The target is the (S)-ureidoglycine aminohydrolase cupin domain-containing protein from Rhodococcus.

Target sequence: MTGPAAGVVAWESGPHIEARTADLDYHRLPDEQVIGDSVPMVGERVLGDFAGVTVGVWEIEPSVSSDVEIDEVFVVLSGDATVQFDDGTPDLELGPGSVVHVRSGQKTRWIVRDTLRKIFIAAPAT

Starting antibody Fv, numbered sequentially along each chain: VH: EVQLQESGTELVKPGASVKISCKASGYFLSRDYMHWVKQRPEQGLEWIGYIRPGNGVTKYNEKFKVKATLTADQSSSTAYMQLNSLTSEDSAVYFCKRTRELFPKFDYWGQGTTLTVSS VL: DIELTQSPSSLSASLGGKVTITCKASQDIYDLLGWYQHKPGKGPRLLIHYASRLQPGIPSRFRGSGSGRDYSFSISNLEGGDIATYYCLQFFSSRTFGGGTKLEIK

In silico complex, binder last:
């Protein structure tokens, strides 16, 4: 799932944030990413840049959606989901503690069964 | 204890309206949904629709979009279904069902309300 | 609208036996399917959700499987208490119940 596309973002939090419960900014998933008729809310909060990458927290309500990925590592904090790939890569079963590297341009389908919350570490947008 | 208490059996005349209630134990949480299901012995189960009490958003099976109106009262933890212009085809058992989230891990069902529409 | 074709509509089996019920969707539903047991005078009971996940307290002799459009539900070691009507339900887009399967034990 795509993190925020921003240039260099100053670190806005103090030295610590509790990612599992942090308040996020919510928006509806864009219609073109929705599969089926259930449009989920997506929560997102950019924490800042570190060593050339953007770090933040993200979550999505139960849903089926598609995406074209950016270069990103994410760590799942909570939830339950399957990620399917168009390129023959085997399905990923996600739960707390899953660490995943998705690469720019991968086409994915996300079947989210419990609200999925993750820390993302993403290459800055150009 | 998660309990749903539906209003009792209803006997009504054709053309009338009826409002069936479903009281939940405890408060509605922000991501709770209340669904309604129609059961007729030879037709099986049909999903009517849901309401999300936290924000009032509804979704209906198109077959029931004119027939049914779903509402909820958060202060009394009660969901309602109004059925209009009753005919004999509306005679059925109606269940309410509570879920957390739109894709449920668990559901909790009421005992059912029997509606009889008689001429 | 997504149709679910549930088969068979009725079946009879012996105590201790095994039955299998199928549910075919008109399109991919991404494993977003539940299996319910319904006995007269009570609300339906969810046995299996997400096609294969057993609800807490449900014996492992109830099983679900399948993917895409094709789903199966089985009951092993049949007991008298399994007499009921069973339904599949898709919850991917709107909600659709299958037509039901009446199980009798002879």
């Amino acid at each position: 799932m795509t993190g925020p596309a921003a240039g260099v973002v100053a670190w806005e939090s103090g030295p610590h944030i509790e990612a599992r419960t942090a308040d996020l900014d919510y928006h509806r998933l864009p219609d073109e990413q929705v599969i089926g008729d259930s449009v989920p809310m997506v929560g997102e909060r950019v924490l800042g840049d570190f060593a050339g990458v953007t770090v933040g927290v993200w979550e999505i309500e139960p849903s089926v959606s598609s995406d074209v990925e950016i270069d990103e590592v994410f760590v799942v904090l909570s939830g339950d989901a399957t990620v399917q790939f168009d390129d023959g890569t085997p399905d990923l079963e996600l739960g707390p503690g899953s660490v995943v590297h998705v690469r720019s341009g991968q086409k994915t389908r996300w079947i989210v069964r419990d609200t999925l919350r993750k820390i993302f570490i993403a290459a800055p947008a150009t | 204890e998660v309990q749903l208490q539906e209003s009792g059996t209803e006997l009504v005349k054709p053309g009338a309206s009826v409002k069936i209630s479903c009281k939940a134990s405890g408060y509605f949480l922000s991501r709770d949904y209340m669904h309604w299901v129609k059961q007729r012995p030879e037709q099986g189960l049909e999903w009517i629709g849901y309401i999300r009490p936290g924000n009032g958003v509804t979704k209906y099976n198109e077959k029931f979009k004119v027939k049914a109106t779903l509402t909820a009262d958060q202060s009394s933890s009660t969901a309602y279904m109004q059925l209009n212009s009753l005919t004999s085809e509306d005679s059925a058992v109606y269940f309410c069902k509570r879920t957390r989230e739109l894709f449920p891990k668990f559901d909790y069902w009421g005992q059912g309300t029997t509606l009889t529409v008689s001429s | 609208d997504i149709e679910l074709t549930q088969s068979p509509s009725s079946l009879s089996a012996s105590l201790g036996g095994k039955v299998t019920i199928t549910c075919k969707a008109s399109q991919d539903i991404y494993d977003l399917l539940g299996w319910y047991q319904h006995k007269p005078g009570k609300g339906p009971r969810l046995l299996i959700h997400y096609a294969s996940r057993l609800q807490p307290g449900i014996p492992s002799r109830f099983r679900g499987s399948g993917s895409g459009r094709d789903y199966s539900f089985s009951i092993s070691n049949l007991e008298g208490g399994d007499i009921a009507t069973y339904y599949c339900l898709q919850f991917f887009s709107s909600r659709t119940f299958g037509g039901g399967t009446k199980l009798e034990i002879k």

Every structure and binding outcome here comes from prediction, and none has been measured.

## Variant 1

The starting design is the first template. VL Y30 in CDR-L1 lies against target V64, R109 and I111, while VL R53 in CDR-L2 forms a salt bridge with target D80, close to target R113. What happens with Y30→I and R53→K together?

Result: Predicted affinity falls sharply, and the model cannot place the antibody reliably. Losing the ring, shortening the basic side chain or both could be responsible.

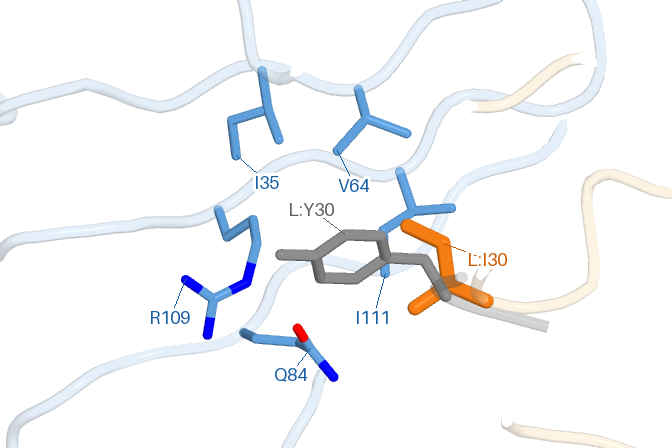
VL Y30→I near target I35, V64, Q84, R109 and I111, with the old side chain gray, the new one orange and target residues blue. These views use one predicted model apiece and draw its polar contacts as dashes; some don't hold up in repeat predictions, and the text doesn't count them.

## Variant 2

VL L32 in CDR-L1 grazes target V64 and I111. How does L32→I fare?

Result: Predicted binding is essentially unchanged, and the template stays. Isoleucine brushes only V64, suggesting that this marginal contact tolerates either hydrophobic shape.

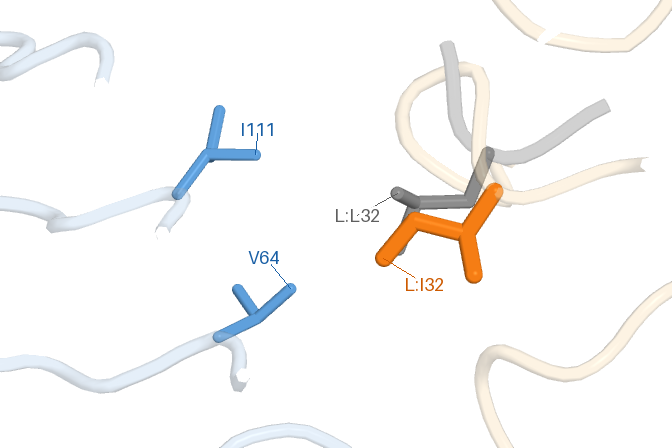
VL L32→I beside target V64 and I111.

## Variant 3

VH R100 in CDR-H3 has no consistent target contact, and VL S94 in CDR-L3 hydrogen-bonds through its backbone to target D37. What follows from R100→F with S94→G?

Result: The variant ranks about level and is not kept. F100 also makes no lasting contact, and G94 preserves the hydrogen bond, which needs no side chain.

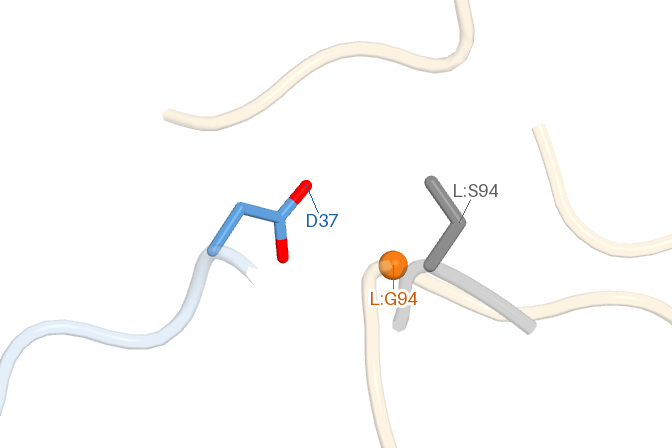
VL S94→G beside target D37.

## Variant 4

What does VL Y30→I do alone, replacing the ring that rests on target V64, R109 and I111?

Result: Predicted affinity decreases. Isoleucine retains V64 and I111 but loses R109, although VH Y33 gains a hydrogen bond to target E61. The ring probably covers this strand surface better. The steeper fall in variant 1 suggests that VL R53→K added a cost there.

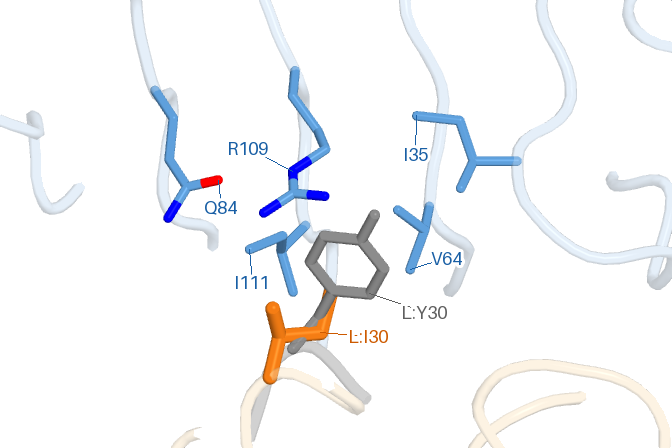
VL Y30→I with target I35, V64, Q84, R109 and I111.

## Variant 5

VH L102 in CDR-H3 sits against target S38, and VL S93 in CDR-L3 hydrogen-bonds to target D37. How do L102→V and S93→A affect the ranking?

Result: The variant ranks higher and becomes the template. V102 only skims S38 and target P62, A93 skims D37, and VH F103 gains contact with target V64. Smaller side chains may let the loops settle closer, but neither change can be credited separately.

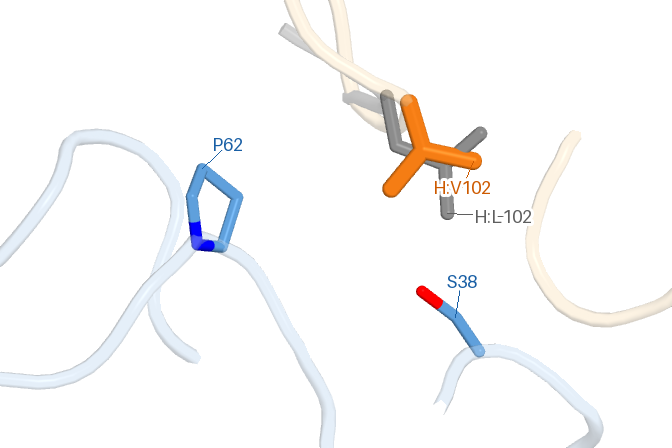
VH L102→V near target S38 and P62.

## Variant 6

VL A93 makes slight contact with target D37. What is the effect of A93→R?

Result: Predicted binding is greatly reduced, with no dependable pose. Despite the nearby negative charge, arginine is probably too bulky for a position that accommodates serine or alanine.

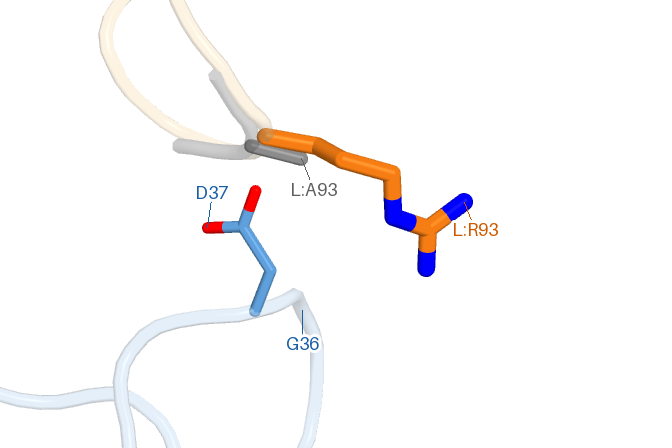
VL A93→R by target G36 and D37, overlaid on the template's pose.

## Variant 7

VH F103 in CDR-H3 rests on target P62, S63 and V64. How does the design respond to F103→Q?

Result: Predicted affinity falls steeply, and the placement becomes uncertain. A flexible polar amide is likely a poor substitute for a flat ring against proline and valine.

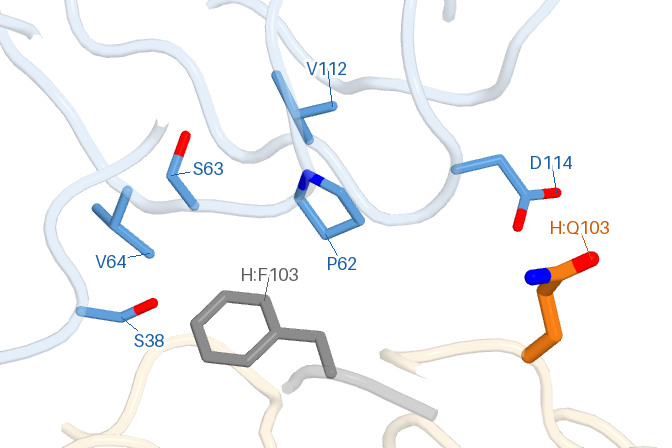
VH F103→Q amid target S38, P62, S63, V64, V112 and D114, overlaid on the template's pose.

## Variant 8

In this template, VL Y30 touches target I35 as well as V64, R109 and I111. Where does Y30→N rank?

Result: It ranks far lower and yields no trustworthy complex. Asparagine gives up both size and hydrophobic surface, which may explain why it costs more than isoleucine did.

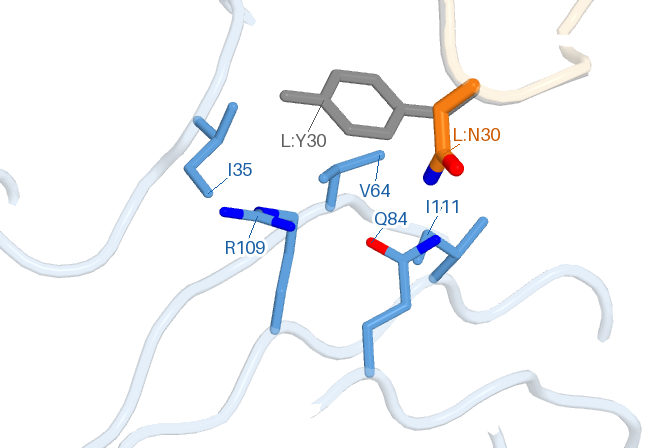
VL Y30→N near target I35, V64, Q84, R109 and I111, overlaid on the template's pose.

## Variant 9

VH R31 in CDR-H1, initially paired with target E59, now lies against target E61 in a salt bridge and hydrogen-bonds to target T115. What does R31→Y do?

Result: Predicted affinity decreases greatly, and no binding mode is well supported. Tyrosine cannot form a salt bridge, so these glutamates appear to favor a positive partner.

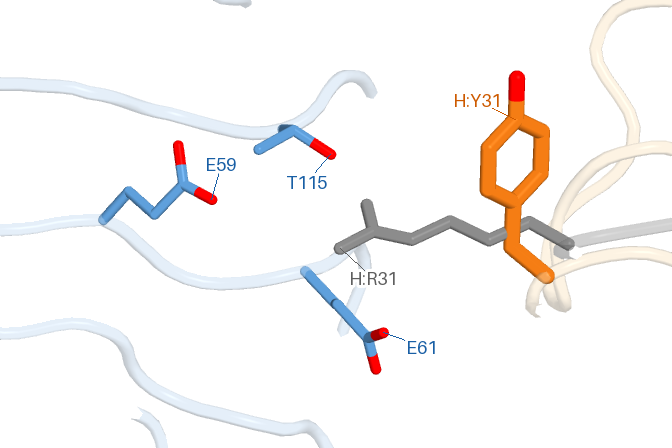
VH R31→Y near target E59, E61 and T115.

## Variant 10

VL Y50 in CDR-L2 leans on target R113 and hydrogen-bonds to its backbone. What happens with Y50→Q?

Result: Predicted binding is much reduced, and the pose is unresolved. Glutamine can form hydrogen bonds, but probably lacks the reach and broad face that let tyrosine do both jobs.

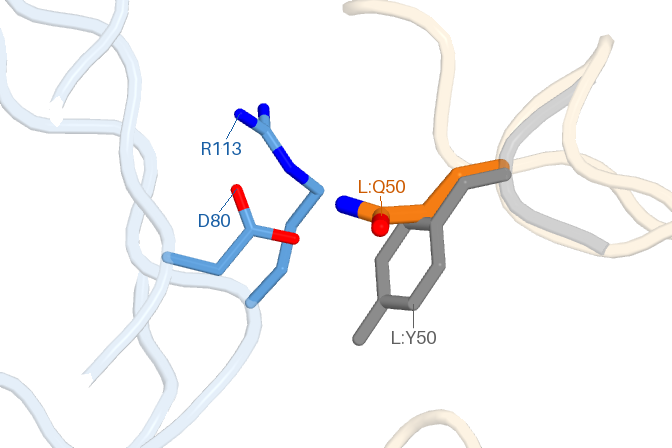
VL Y50→Q near target D80 and R113, overlaid on the template's pose.

## Variant 11

VH K59 in CDR-H2 lies against target D37 and forms a salt bridge with it. How does K59→Y compare?

Result: The variant ranks lower. Tyrosine still touches D37 and hydrogen-bonds to it, but a neutral hydroxyl seems to replace the charge pair only partly.

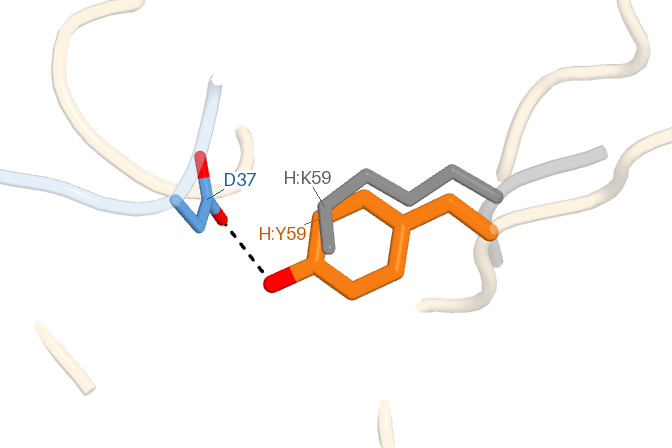
VH K59→Y beside target D37.

## Variant 12

VL L32 grazes target V64, while VL R53 pairs with target D80 and rests against the like-charged target R113. What comes of L32→E with R53→Y?

Result: Predicted affinity falls a long way, leaving no reliable pose. The changes put a charge beside a hydrophobic residue and remove a salt bridge, and either could account for the loss.

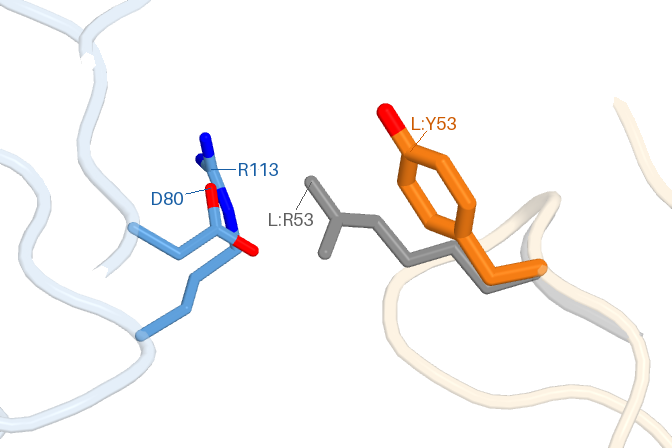
VL R53→Y near target D80 and R113, overlaid on the template's pose.

## Variant 13

With the ring of VH F103 on target P62, S63 and V64, what does F103→L do?

Result: Predicted binding is strongly reduced. Leucine keeps P62 and S63 and trades V64 for target S38, while VH E101 gains a hydrogen bond to target T115. These contacts hardly explain so large a drop, but together with the glutamine result it suggests that the aromatic shape matters.

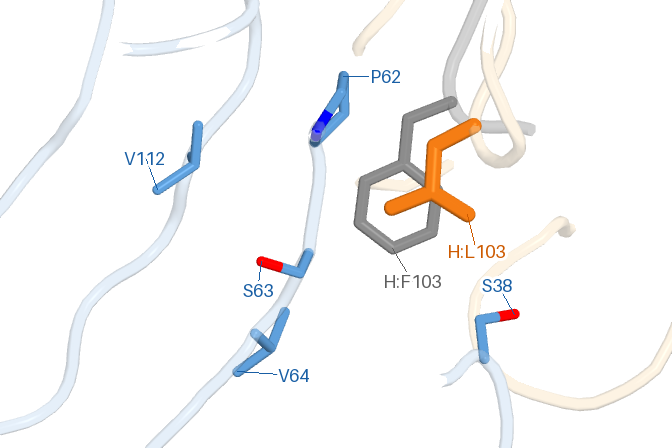
VH F103→L among target S38, P62, S63, V64 and V112.

## Variant 14

VL F92 in CDR-L3 covers target I35, G36 and V64, and the backbone of VL S94 bonds to target D37. How do F92→H and S94→R fare together?

Result: The variant ranks much lower, with no convincing placement. Histidine may be too polar for this patch, or arginine may crowd the loop. The two effects cannot be separated.

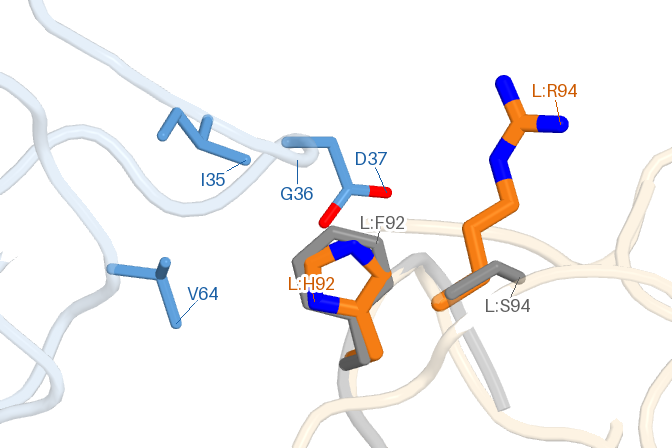
VL F92→H and S94→R near target I35, G36, D37 and V64, overlaid on the template's pose.

## Variant 15

What if VL F92, on target I35, G36 and V64, instead undergoes the single change F92→L?

Result: Predicted affinity rises, and this becomes the template. Leucine keeps those contacts and adds a backbone-to-backbone hydrogen bond with target D37. VL L32 now sits against V64, and VL A93 against G36. A smaller hydrophobic side chain probably lets CDR-L3 approach the target loop more closely.

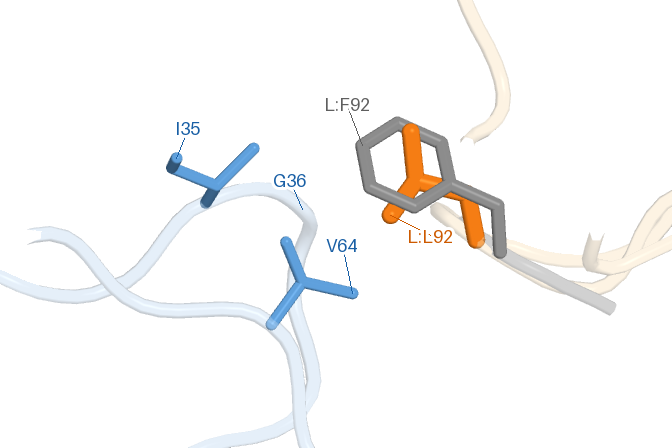
VL F92→L against target I35, G36 and V64.

## Variant 16

VH P104 in CDR-H3 makes no sustained contact with the target. What is the effect of P104→G?

Result: Predicted binding is improved, and the change is carried into the template. Glycine makes no steady contact either, and VH F103 loses its contact with target V64. The contacts do not explain the gain, though a freer backbone might let the loop sit more comfortably.

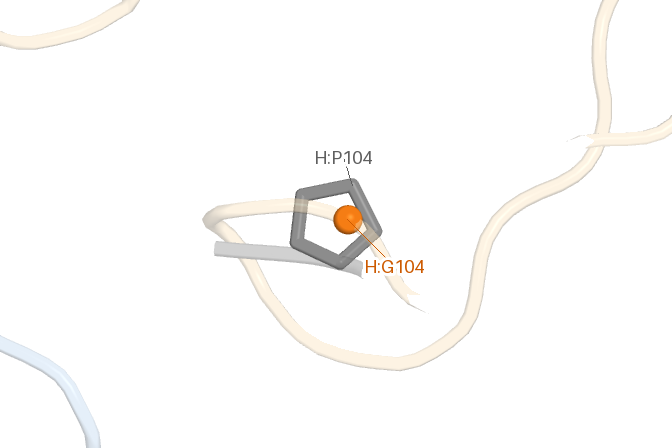
VH P104→G, with no target residue near enough to show.

## Variant 17

VH F103 now lies on target S38, P62 and S63. Where does F103→K rank?

Result: It ranks far lower, and the pose moves. Lysine only brushes target D114, while VH V102 loses target S38 and VL A93 loses target G36. As with glutamine and leucine, the missing ring is the likely cause.

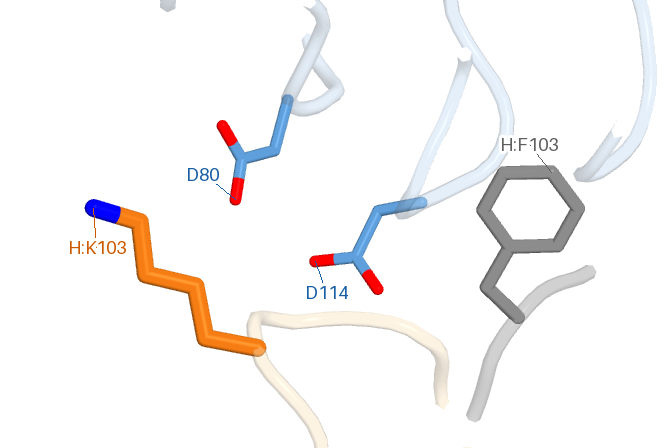
VH F103→K near target D80 and D114, with the template overlaid on the variant's pose.

## The final design

Variant 16 is the best overall, ranking far above the start with a confidently predicted interface. It carries VH L102→V and P104→G, and VL F92→L and S93→A.

Final sequence: VH: EVQLQESGTELVKPGASVKISCKASGYFLSRDYMHWVKQRPEQGLEWIGYIRPGNGVTKYNEKFKVKATLTADQSSSTAYMQLNSLTSEDSAVYFCKRTREVFGKFDYWGQGTTLTVSS VL: DIELTQSPSSLSASLGGKVTITCKASQDIYDLLGWYQHKPGKGPRLLIHYASRLQPGIPSRFRGSGSGRDYSFSISNLEGGDIATYYCLQFLASRTFGGGTKLEIK

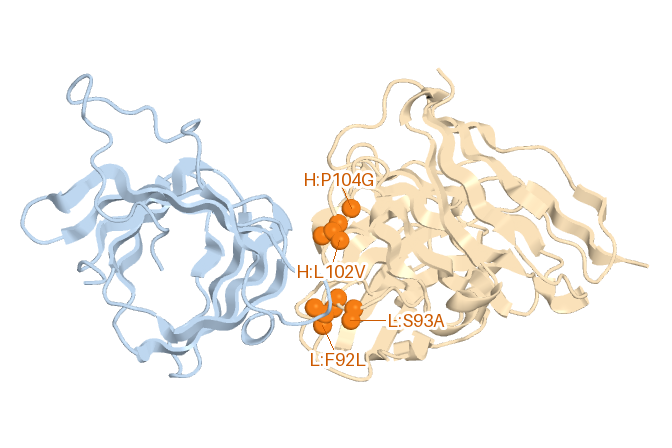
The final complex, with the target pale blue, the binder pale orange and the side chains that differ from the start as orange spheres.

The predictions favor aromatic side chains at three sites: phenylalanine at VH 103 over target S38, P62 and S63, tyrosine at VL 30 across target I35, V64, R109 and I111, and tyrosine at VL 50 against target R113. Every replacement tried at these positions lowers predicted affinity.

Around the target loop from I35 to S38, they favor compact side chains and backbone hydrogen bonds to D37. Leucine outranks phenylalanine at VL 92, and alanine at VL 93 with valine at VH 102 is favored as a pair. Glycine is preferred to proline at VH 104, without a steady contact of its own.

The target's acidic residues appear to want positive partners. Substitutions support VH K59 at target D37 and VH R31 near target E59 and E61, although R31 is not among the final design's contacts. VL R53 pairs with target D80 but is never changed alone, and VH K105, paired with target D114, is untested.

The predictions argue against removing the three rings, neutralizing VH R31 or K59, and putting arginine at VL 93. Less certainly, since the evidence comes from paired changes, they also disfavor polar or charged replacements at VL 32 and 92, beside the hydrophobic target V64.